# Antibody replacements against phage regulatory protein CII

The target is the phage regulatory protein CII (CP76) from Pseudomonas.

Target sequence: MEHIENAVHETVLDAGAKKLAPMIGLSHTALLQRTNPKNDDHKLTLAQFFLINLHSKDQRSLRALAAELGYELAPIQKASKATPMAALMETLRDSASTTQVAMDALADSVLTAQEKRDIETAVAKEMRSLQEFLNAIKSSAGLQQVG

Starting antibody Fv, with VH and VL each numbered sequentially: VH: QVQLTESGPGLVAPSQSLSITCTVSGFSLTTRAVHWVRQPPGKGLEWLVVIKTKGDTEYNSALKSRLSISKDNSKSQVFLKMNSLQTDDTAMYYCARGAHLDYWGQGTTLTVSS VL: DIELTQSPATLSVTPGDSVSLSCRASQSINNYLHWYQQKSHESPRLLIKYADTLESGIPSRFSGSGSGTDFTLSINSVETEDFGMYFCQQYIDEPWTFGGGTKLEIK

Modelled complex:
């Protein structure tokens, strides 16, 4: 809980409590008090938490909430106009890249911190392209196979 | 790794204007505010200005008429300008990140001398 | 503007001593107080946020206390690397302001 509360307060300070408060329906002072992690009488409502995330465009607190519950955030994909075949080809490229990065890193006697980050980056990219392929399949209007 | 790096002119004549750039990496200017703080030689810290994630700004009351701040989110740069420099503006100028100033640049020295 | 007054201006101690540094605000700042350390020729380093919450990576010999207008930074058993300047800073209202600092030096 403290990690989530810290993230909310940091978001409010970084976005600017004076500008953010009227968008949430609170006074400047009320917003600061309700988001203070050391205030045992926190009265931030679920709606206010949502509006803070919405208007700040900063998802730190939502990410902290998800992490506390054992989840990660993934953005909802906007409608993609990539064809299923184009999206599939991208997954193949990303899979090959992940394989190459992993093979190069694991050939060494020691897996460095940089090599771990390189693998993580490649895997994340592959996961995104797999999701894009899935989205392209779900949004397709039904492919007709002739022949 | 979060990193902030200041760059500025070093030596400026009185009555001229200062322009200092803070270049950041490891975080986005759309999710973290950036503050400017200065420290005259042998003296304490003085908060100057913040540019917030949505672009609004707040200034040190005594310096407001001479300060302006802007940023370019795509270049990860924050720009500080100060007009009508005087010798007592001689200081180390730092940029620092976010609500807690948890990361600071190395600072850049400004000397205002004729 | 909210004024922060730090005392003493200089504190001379022997390594191993325990010390307390004072910061007083001209009006209530609740718990919106940072403490920073600045060693010679270095940038400030965040030690404490919310008056009493130790920043990650800061040794446990540092602690903060207080709320409202009176605040204290405590260092239990000062080490040689602790000598330098210590600043408090309020962040309840803009413009943000720093105290004048306390120099911790070897006796």
């Amino acid at each position: 809980m403290e990690h989530i509360e810290n993230a909310v307060h940091e978001t409010v300070l970084d976005a600017g409590a004076k500008k953010l408060a009227p968008m949430i329906g609170l006074s400047h002072t009320a917003l600061l008090q309700r988001t203070n992690p050391k205030n045992d009488d926190h009265k931030l409502t679920l709606a206010q938490f949502f509006l803070i995330n919405l208007h700040s465009k900063d998802q730190r607190s939502l990410r902290a909430l998800a992490a506390e519950l054992g989840y990660e955030l993934a953005p909802i994909q906007k409608a993609s106009k990539a064809t299923p075949m184009a999206a599939l080809m991208e997954t193949l490229r990303d899979s090959a890249s992940t394989t190459q990065v992993a093979m190069d890193a694991l050939a060494d006697s020691v897996l460095t911190a940089q090599e771990k980050r390189d693998i993580e980056t490649a895997v994340a990219k592959e996961m995104r392209s797999l999701q894009e392929f899935l989205n392209a399949i779900k949004s397709s209007a039904g492919l007709q196979q002739v022949g | 790794q979060v990193q902030l790096t200041e760059s500025g002119p070093g030596l400026v004549a009185p009555s001229q204007s200062l322009s200092i750039t803070c270049t950041v990496s490891g975080f986005s200017l759309t999710t973290r505010a950036v503050h400017w703080v200065r420290q005259p030689p042998g003296k304490g810290l003085e908060w100057l200005v913040v540019i917030k994630t949505k672009g609004d700004t707040e200034y040190n009351s005594a310096l407001k008429s001479r300060l302006s701040i802007s940023k370019d989110n795509s270049k990860s740069q924050v720009f500080l300008k100060m007009n009508s420099l005087q010798t007592d503006d001689t200081a180390m100028y730092y940029c620092a990140r976010g609500a807690h100033l948890d990361y600071w640049g190395q600072g850049t020295t400004l000397t205002v001398s004729s | 503007d909210i004024e922060l007054t730090q005392s003493p201006a200089t504190l001379s101690v022997t390594p191993g001593d325990s010390v307390s540094l004072s910061c007083r605000a001209s009006q209530s700042i609740n718990n919106y107080l940072h403490w920073y350390q600045q060693k010679s020729h270095e940038s400030p380093r965040l030690l404490i946020k919310y008056a009493d919450t130790l920043e990650s990576g800061i040794p446990s010999r540092f602690s903060g206390s207080g709320s409202g207008t009176d605040f204290t930074l405590s260092i239990n058993s000062v080490e040689t690397e602790d000598f330098g300047m210590y600043f408090c800073q309020q962040y309840i209202d803009e413009p943000w302001t720093f105290g004048g600092g306390t120099k911790l030096e070897i006796k």

Every structure and binding outcome described here comes from computational prediction rather than measurement.

## Step 1: VH Ala99→Leu

VH Ala99→Leu is predicted to diminish binding greatly. In the baseline, the best design so far, this CDR-H3 alanine rests against target Glu10 and Leu13 while its backbone hydrogen-bonds to Asp14. The variant has no reliable placement on the target. Leucine probably needs more room than this close approach allows, so alanine stays.

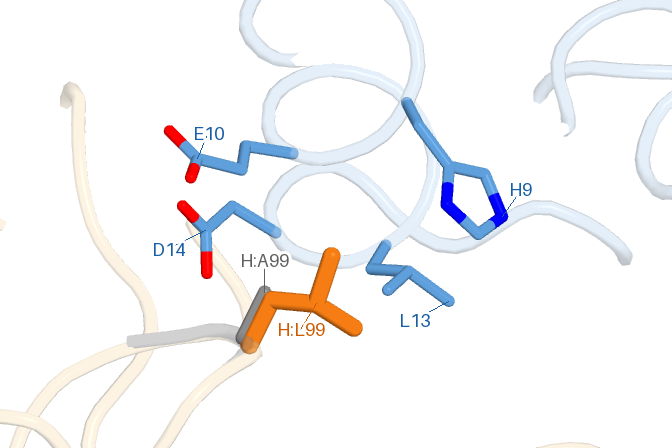
VH Ala99→Leu is overlaid on the earlier pose, with the old side chain gray, the new one orange, and target His9, Glu10, Leu13 and Asp14 blue. Only one of the repeated predictions is pictured each time, with dashes for its possible hydrogen bonds; some don't hold up in repeat predictions, and the text doesn't count them.

## Step 2: VH Ala33→Asn + VH Asp56→Arg + VL Asp93→Ser

VH Ala33→Asn + VH Asp56→Arg + VL Asp93→Ser brings a large predicted loss and is discarded. VH Ala33 sits against target Asp14 and bonds to it through the backbone, VH Asp56 lies against Lys19, and VL Asp93 grazes Lys18 and His28. The new contacts cannot be modelled dependably. Crowding at Asp14 and repulsion between arginine and Lys19 are both plausible causes.

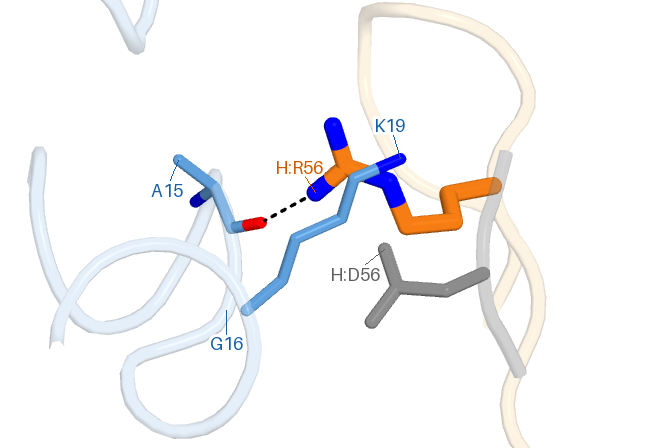
VH Asp56→Arg is shown with target Ala15, Gly16 and Lys19.

## Step 3: VL Tyr32→Thr + VL Asp52→Tyr

VL Tyr32→Thr + VL Asp52→Tyr leaves predicted binding about the same, and the baseline stands. In CDR-L1, tyrosine touches target His9 and hydrogen-bonds to Asn36 and the Leu32 backbone, whereas threonine only brushes Asn36. The CDR-L2 salt bridge to target Lys38 also disappears.

Meanwhile, VL Tyr50 shifts its hydrogen bond from target His9 to Asn6, and VL Tyr91 bonds to His9. Either this compensates or the lost contacts contribute little.

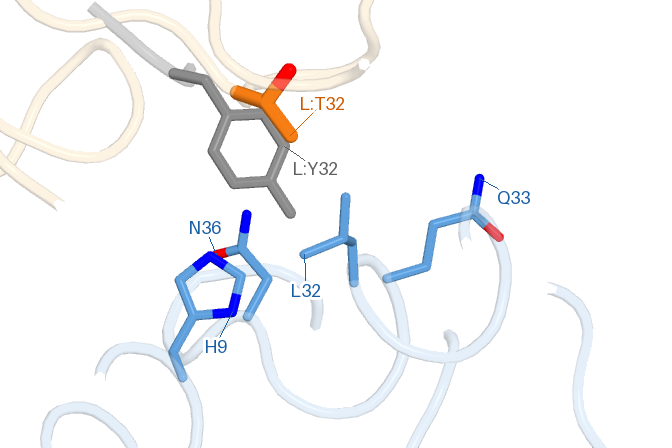
VL Tyr32→Thr is shown with target His9, Leu32, Gln33 and Asn36.

## Step 4: VH Arg32→Ala + VL Tyr50→Phe + VL Tyr91→Arg

VH Arg32→Ala + VL Tyr50→Phe + VL Tyr91→Arg is predicted to impair binding and is dropped. VH Arg32 lies against target Arg60 despite their like charges. VL Tyr50 bonds to target His9 and also touches Pro37 and Lys38, while VL Tyr91 covers Leu13. The variant's position is uncertain. Putting a charge against hydrophobic Leu13 could be costly, but the replacements cannot be judged separately.

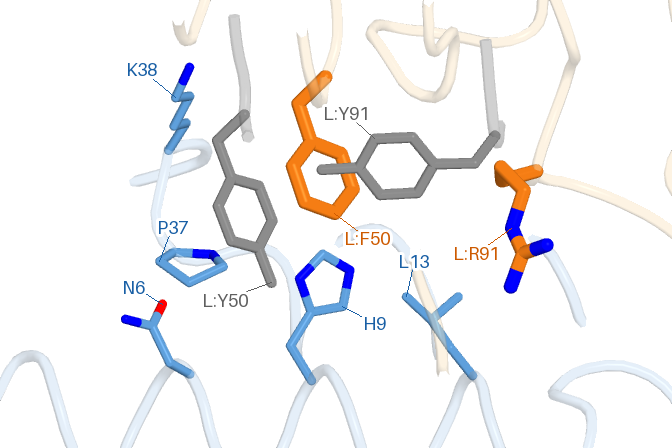
VL Tyr50→Phe and VL Tyr91→Arg appear with target Asn6, His9, Leu13, Pro37 and Lys38.

## Step 5: VH Ala33→Phe + VH Asp56→Leu + VL Asp52→Pro

A large predicted loss follows VH Ala33→Phe + VH Asp56→Leu + VL Asp52→Pro, so none is kept. These positions meet target Asp14, Lys19 and Lys38, respectively, but no trustworthy complex emerges for the variant. As in step 2, VH Ala33 grows, which suggests limited space beside Asp14. Both steps also change VH Asp56, however, and proline could distort CDR-L2.

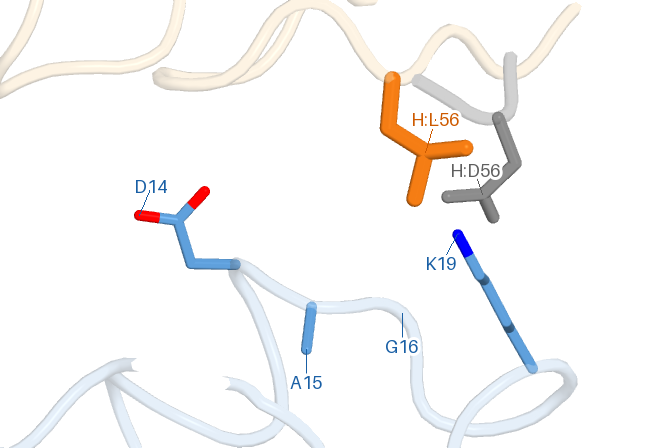
VH Asp56→Leu is shown with target Asp14, Ala15, Gly16 and Lys19.

## Step 6: VH Glu58→Gly

VH Glu58→Gly makes no appreciable difference to predicted binding. This CDR-H2 glutamate only skims target Lys18, and glycine makes no lasting contact. Opposite charges that hardly meet seem to add little. The baseline keeps glutamate.

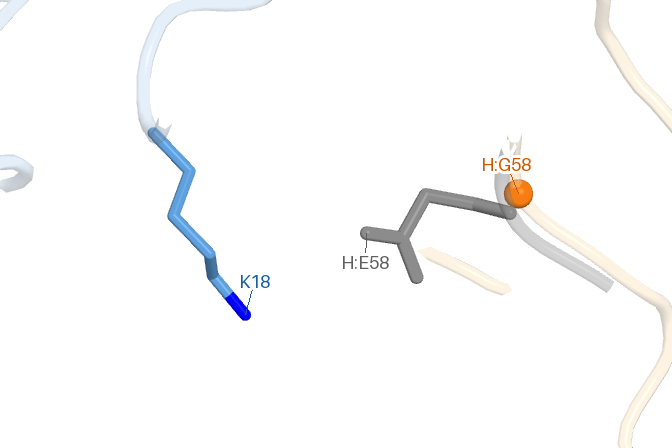
VH Glu58→Gly is shown with target Lys18.

## Step 7: VH Gly98→Arg

VH Gly98→Arg is predicted to impair binding severely. The CDR-H3 glycine makes only glancing contact with target Asp14, and the arginine variant finds no convincing orientation. Although arginine could in principle pair with aspartate, the loop may need glycine's small size or backbone flexibility. Glycine stays.

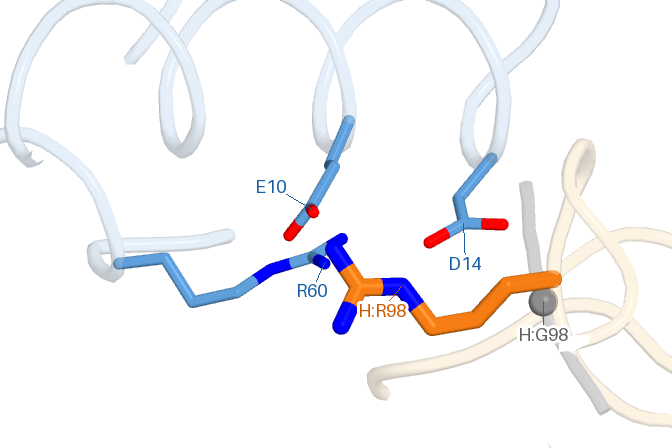
VH Gly98→Arg is overlaid on the earlier pose beside target Glu10, Asp14 and Arg60.

## Step 8: VH Gly98→Leu + VL Asn30→Gly

With VH Gly98→Leu + VL Asn30→Gly, the predicted loss is large and the baseline is unchanged. VL Asn30 has no persistent target contact to lose, and the variant cannot be placed reliably. Bulk near target Asp14 is the likelier cause, though a glycine might also loosen CDR-L1.

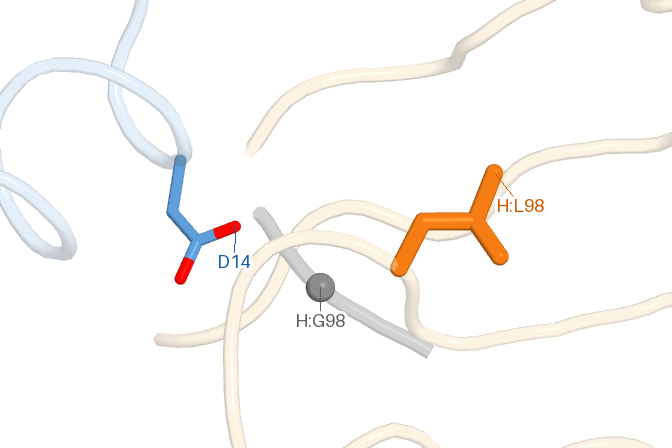
VH Gly98→Leu is overlaid on the earlier pose beside target Asp14.

## Step 9: VH Gly98→Met + VL Asp93→Asn

VH Gly98→Met + VL Asp93→Asn is predicted to diminish binding and is set aside. Again the modelled arrangement is too uncertain to read. Methionine is flexible but still adds volume near target Asp14, while asparagine removes a CDR-L3 negative charge near Lys18. Either could contribute.

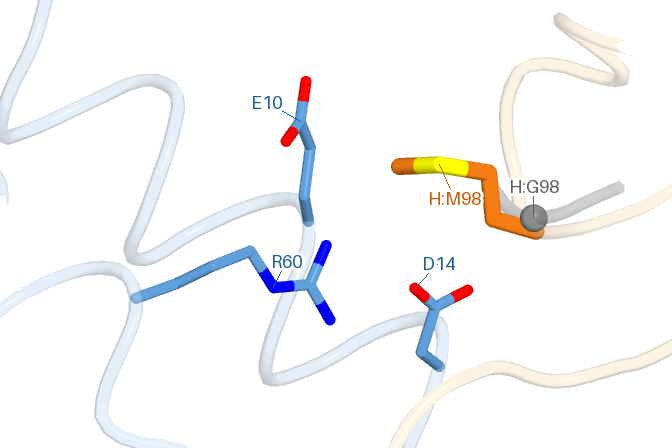
VH Gly98→Met is shown with target Glu10, Asp14 and Arg60.

## Step 10: VH Gly98→Pro + VL Tyr32→Arg + VL Asp93→Lys

VH Gly98→Pro + VL Tyr32→Arg + VL Asp93→Lys gives a large predicted loss and is not adopted. With no dependable structure, the causes remain inferences. Proline restricts the CDR-H3 backbone, arginine replaces the ring beside target His9 and Leu32, and lysine brings a like charge toward target Lys18.

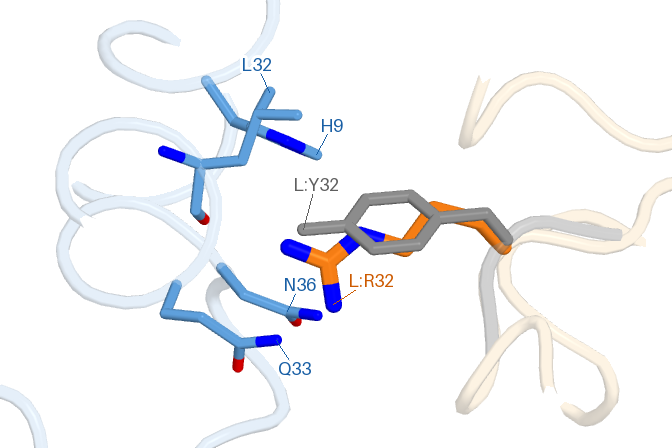
VL Tyr32→Arg is overlaid on the earlier pose beside target His9, Leu32, Gln33 and Asn36.

## Step 11: VH Lys54→Gln

VH Lys54→Gln is predicted to boost binding and becomes the baseline. The CDR-H2 lysine hydrogen-bonds to the backbone of target His55. Glutamine preserves that bond and adds bonds to Lys19 and the Ser56 backbone. Elsewhere, VL Tyr50 switches its hydrogen bond from target His9 to Asn6.

The gain could come from the new bonds or from removing a positive charge near target Lys19 and Lys57.

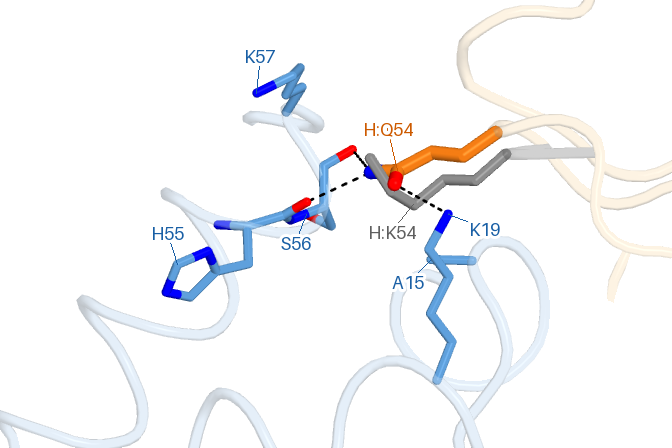
VH Lys54→Gln is shown with target Ala15, Lys19, His55, Ser56 and Lys57.

## Step 12: VH Lys52→Tyr + VL Tyr50→Phe

VH Lys52→Tyr + VL Tyr50→Phe yields a predicted gain, and both are carried forward. In CDR-H2, lysine lies against target Ala15 and Gly16, and tyrosine extends that contact to Asp14. A flat ring plausibly suits the exposed backbone around such small residues. In CDR-L2, phenylalanine lets go of target Asn6 but remains against His9, Pro37 and Lys38.

Other contacts move too. VH Arg32 gains a salt bridge to target Asp14, VL Glu94 gains one to Lys18, and VL Asp93 settles against His28. VH Gln54 loses its bond to the target Ser56 backbone, and VH His100 its bond to Glu10. Neither replacement can take sole credit, but VL Phe50 now looks an unlikely culprit for step 4.

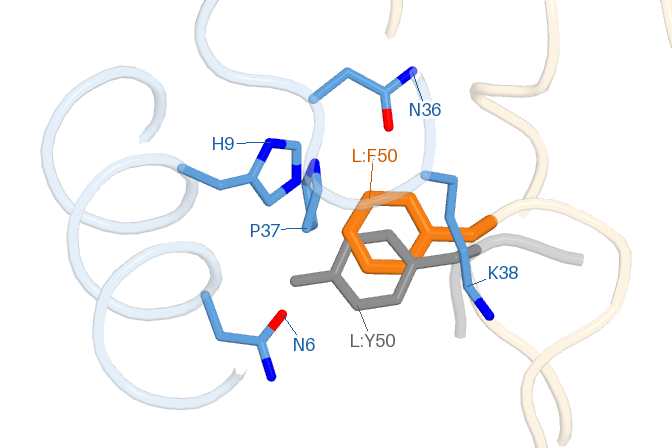
VL Tyr50→Phe is shown with target Asn6, His9, Asn36, Pro37 and Lys38.

## Step 13: VH Arg32→Glu + VH Gly98→Arg + VL Tyr32→Glu

VH Arg32→Glu + VH Gly98→Arg + VL Tyr32→Glu is predicted to diminish binding sharply and is rejected. VH Arg32 now forms salt bridges with target Glu10 and Asp14, which glutamate would be expected to repel. VL Tyr32 gives up a ring lying against target His9, Leu32 and Asn36. The new complex is unresolved, and VH Gly98→Arg could account for the loss alone, as step 7 suggests.

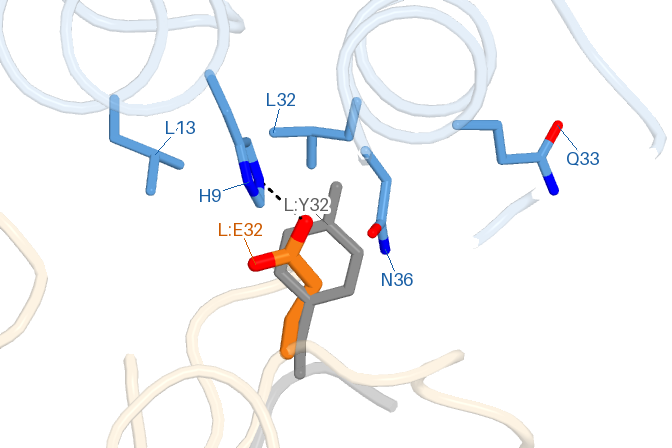
VL Tyr32→Glu is shown with target His9, Leu13, Leu32, Gln33 and Asn36.

## Step 14: VH Gly98→Asp + VL Tyr32→Phe + VL Phe50→Ser

VH Gly98→Asp + VL Tyr32→Phe + VL Phe50→Ser produces a large predicted loss, and the baseline holds. Aspartate puts a negative charge beside target Asp14. VH Arg32 loses its salt bridges to Glu10 and Asp14, and VH Ala99 loses contact with Glu10.

VL Phe32 still meets target Leu32 and Asn36, but loses His9 and the bond to the Leu32 backbone. VL Ser50 scarcely reaches target His9 and Lys38. Disruption at the acidic patch and loss of the CDR-L2 ring probably outweigh a new salt bridge between VH Glu58 and target Lys19.

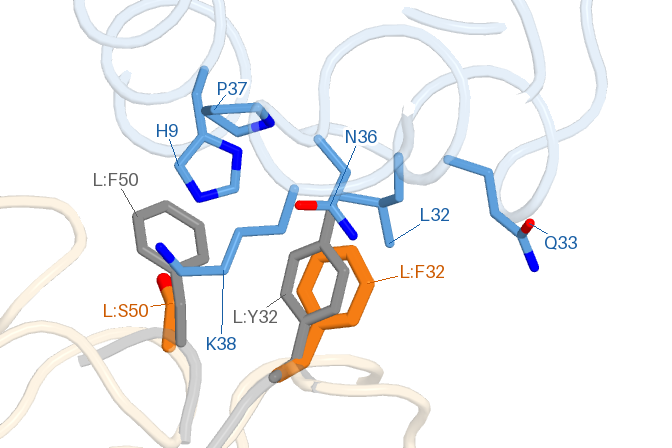
VL Tyr32→Phe and VL Phe50→Ser appear with target His9, Leu32, Gln33, Asn36, Pro37 and Lys38.

## Step 15: VH Gln54→Gly

Predicted binding is essentially unchanged by VH Gln54→Gly, so glutamine remains. It bonds to the target His55 backbone and touches Ser56 and Lys57, while glycine holds none of these contacts. This suggests that step 11 owes more to removing lysine than to glutamine's hydrogen bonds, although the baseline has changed since then.

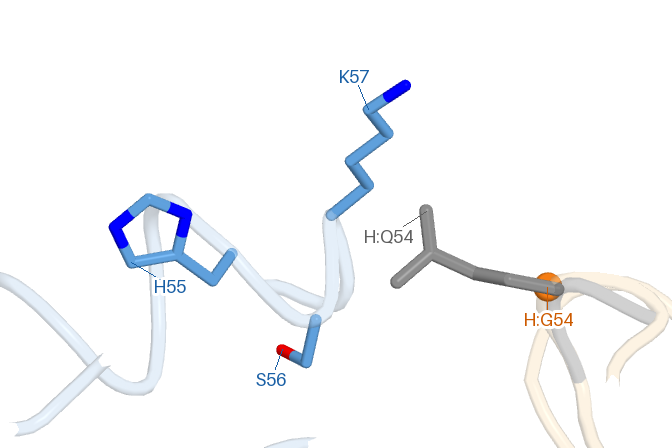
VH Gln54→Gly is shown with target His55, Ser56 and Lys57.

## Step 16: VH Asp56→Asn + VL Asn30→Phe + VL Tyr32→Phe

VH Asp56→Asn + VL Asn30→Phe + VL Tyr32→Phe is predicted to improve binding, and all three enter the baseline. VH Asn56 stays against target Lys19 and bonds to the Ala15 backbone, something its amide can do as a hydrogen-bond donor. VL Asn30 only grazes target Gln33 and Asn36, whereas phenylalanine lies against Thr29 and Gln33. VL Phe32 keeps contact with target Leu32 and Asn36 but gives up His9 and the backbone bond.

VL Ile92 now touches target Leu32 and bonds to His28 through its own backbone. VL Thr53 rests against target Lys38 as the VL Asp52 salt bridge lapses. Broader coverage of the target helix from His28 to Gln33 may explain the gain, but no replacement is isolated.

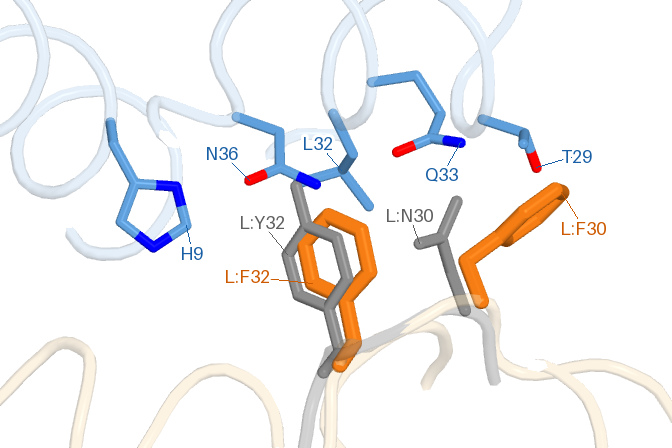
VL Tyr32→Phe and VL Asn30→Phe appear with target His9, Thr29, Leu32, Gln33 and Asn36.

## Step 17: VL Ile92→Leu

VL Ile92→Leu is predicted to be roughly neutral, and isoleucine stays. Leucine retains the CDR-L3 backbone bond to target His28 but loses contact with Leu32, which suggests that this side-chain contact contributes little.

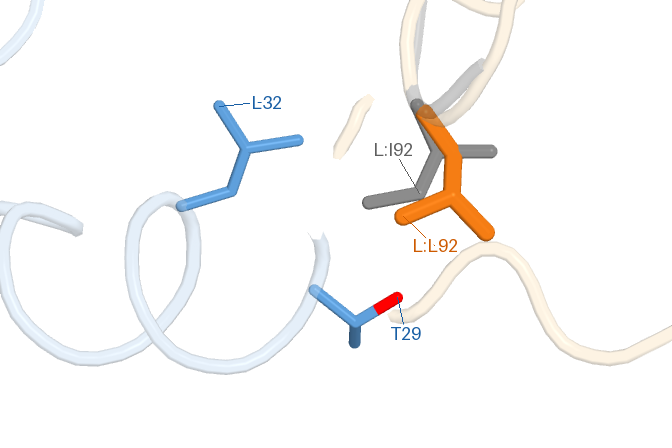
VL Ile92→Leu is shown with target Thr29 and Leu32.

## The resulting design

The best design is the baseline from step 16. It differs from the start by VH Lys52→Tyr + VH Lys54→Gln + VH Asp56→Asn + VL Asn30→Phe + VL Tyr32→Phe + VL Tyr50→Phe. Its predicted gain over the start is large, though confidence in the modelled interface is only moderate.

Final sequence: VH: QVQLTESGPGLVAPSQSLSITCTVSGFSLTTRAVHWVRQPPGKGLEWLVVIYTQGNTEYNSALKSRLSISKDNSKSQVFLKMNSLQTDDTAMYYCARGAHLDYWGQGTTLTVSS VL: DIELTQSPATLSVTPGDSVSLSCRASQSIFNFLHWYQQKSHESPRLLIKFADTLESGIPSRFSGSGSGTDFTLSINSVETEDFGMYFCQQYIDEPWTFGGGTKLEIK

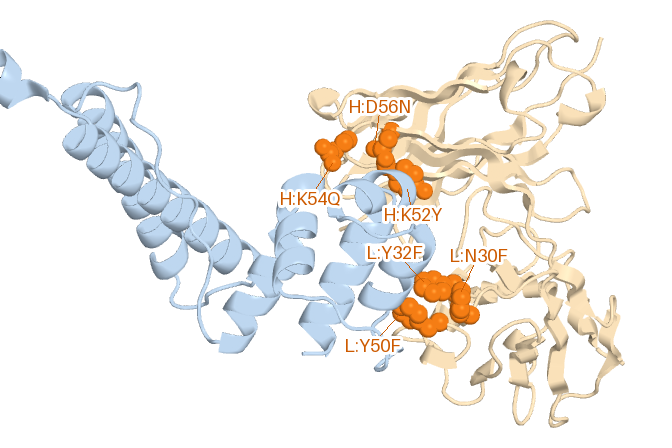
The whole final complex shows the target in pale blue, the binder in pale orange, and side chains that differ from the start as orange spheres.

## What the predictions favor for this target

Target Glu10, Leu13 and Asp14 appear to anchor the interface. The predictions favor small residues close against them: VH Ala99, VH Gly98 and, less certainly, VH Ala33. The backbones of VH Ala33, Thr53 and Ala99 bond to Asp14, VH Arg32 supplies a complementary charge, and VL Tyr91 covers Leu13.

Around this center, the favored designs use aromatic rings, though these were gained only in combinations. VH Tyr52 lies over target Asp14 to Gly16, VL Phe30 and Phe32 span Thr29 to Asn36, and VL Phe50 meets His9, Pro37 and Lys38. Neutral residues at VH positions 54 and 56 appear to suit the area around target Lys19, while VL Asp93 and Glu94 pair with Lys18.

The predictions argue against enlarging VH Gly98 or Ala99 and against restoring lysine at VH position 54. More tentatively, they disfavor negative charge beside target Asp14, positive charge facing Lys18 or Lys19, and removal of the ring at VL position 50.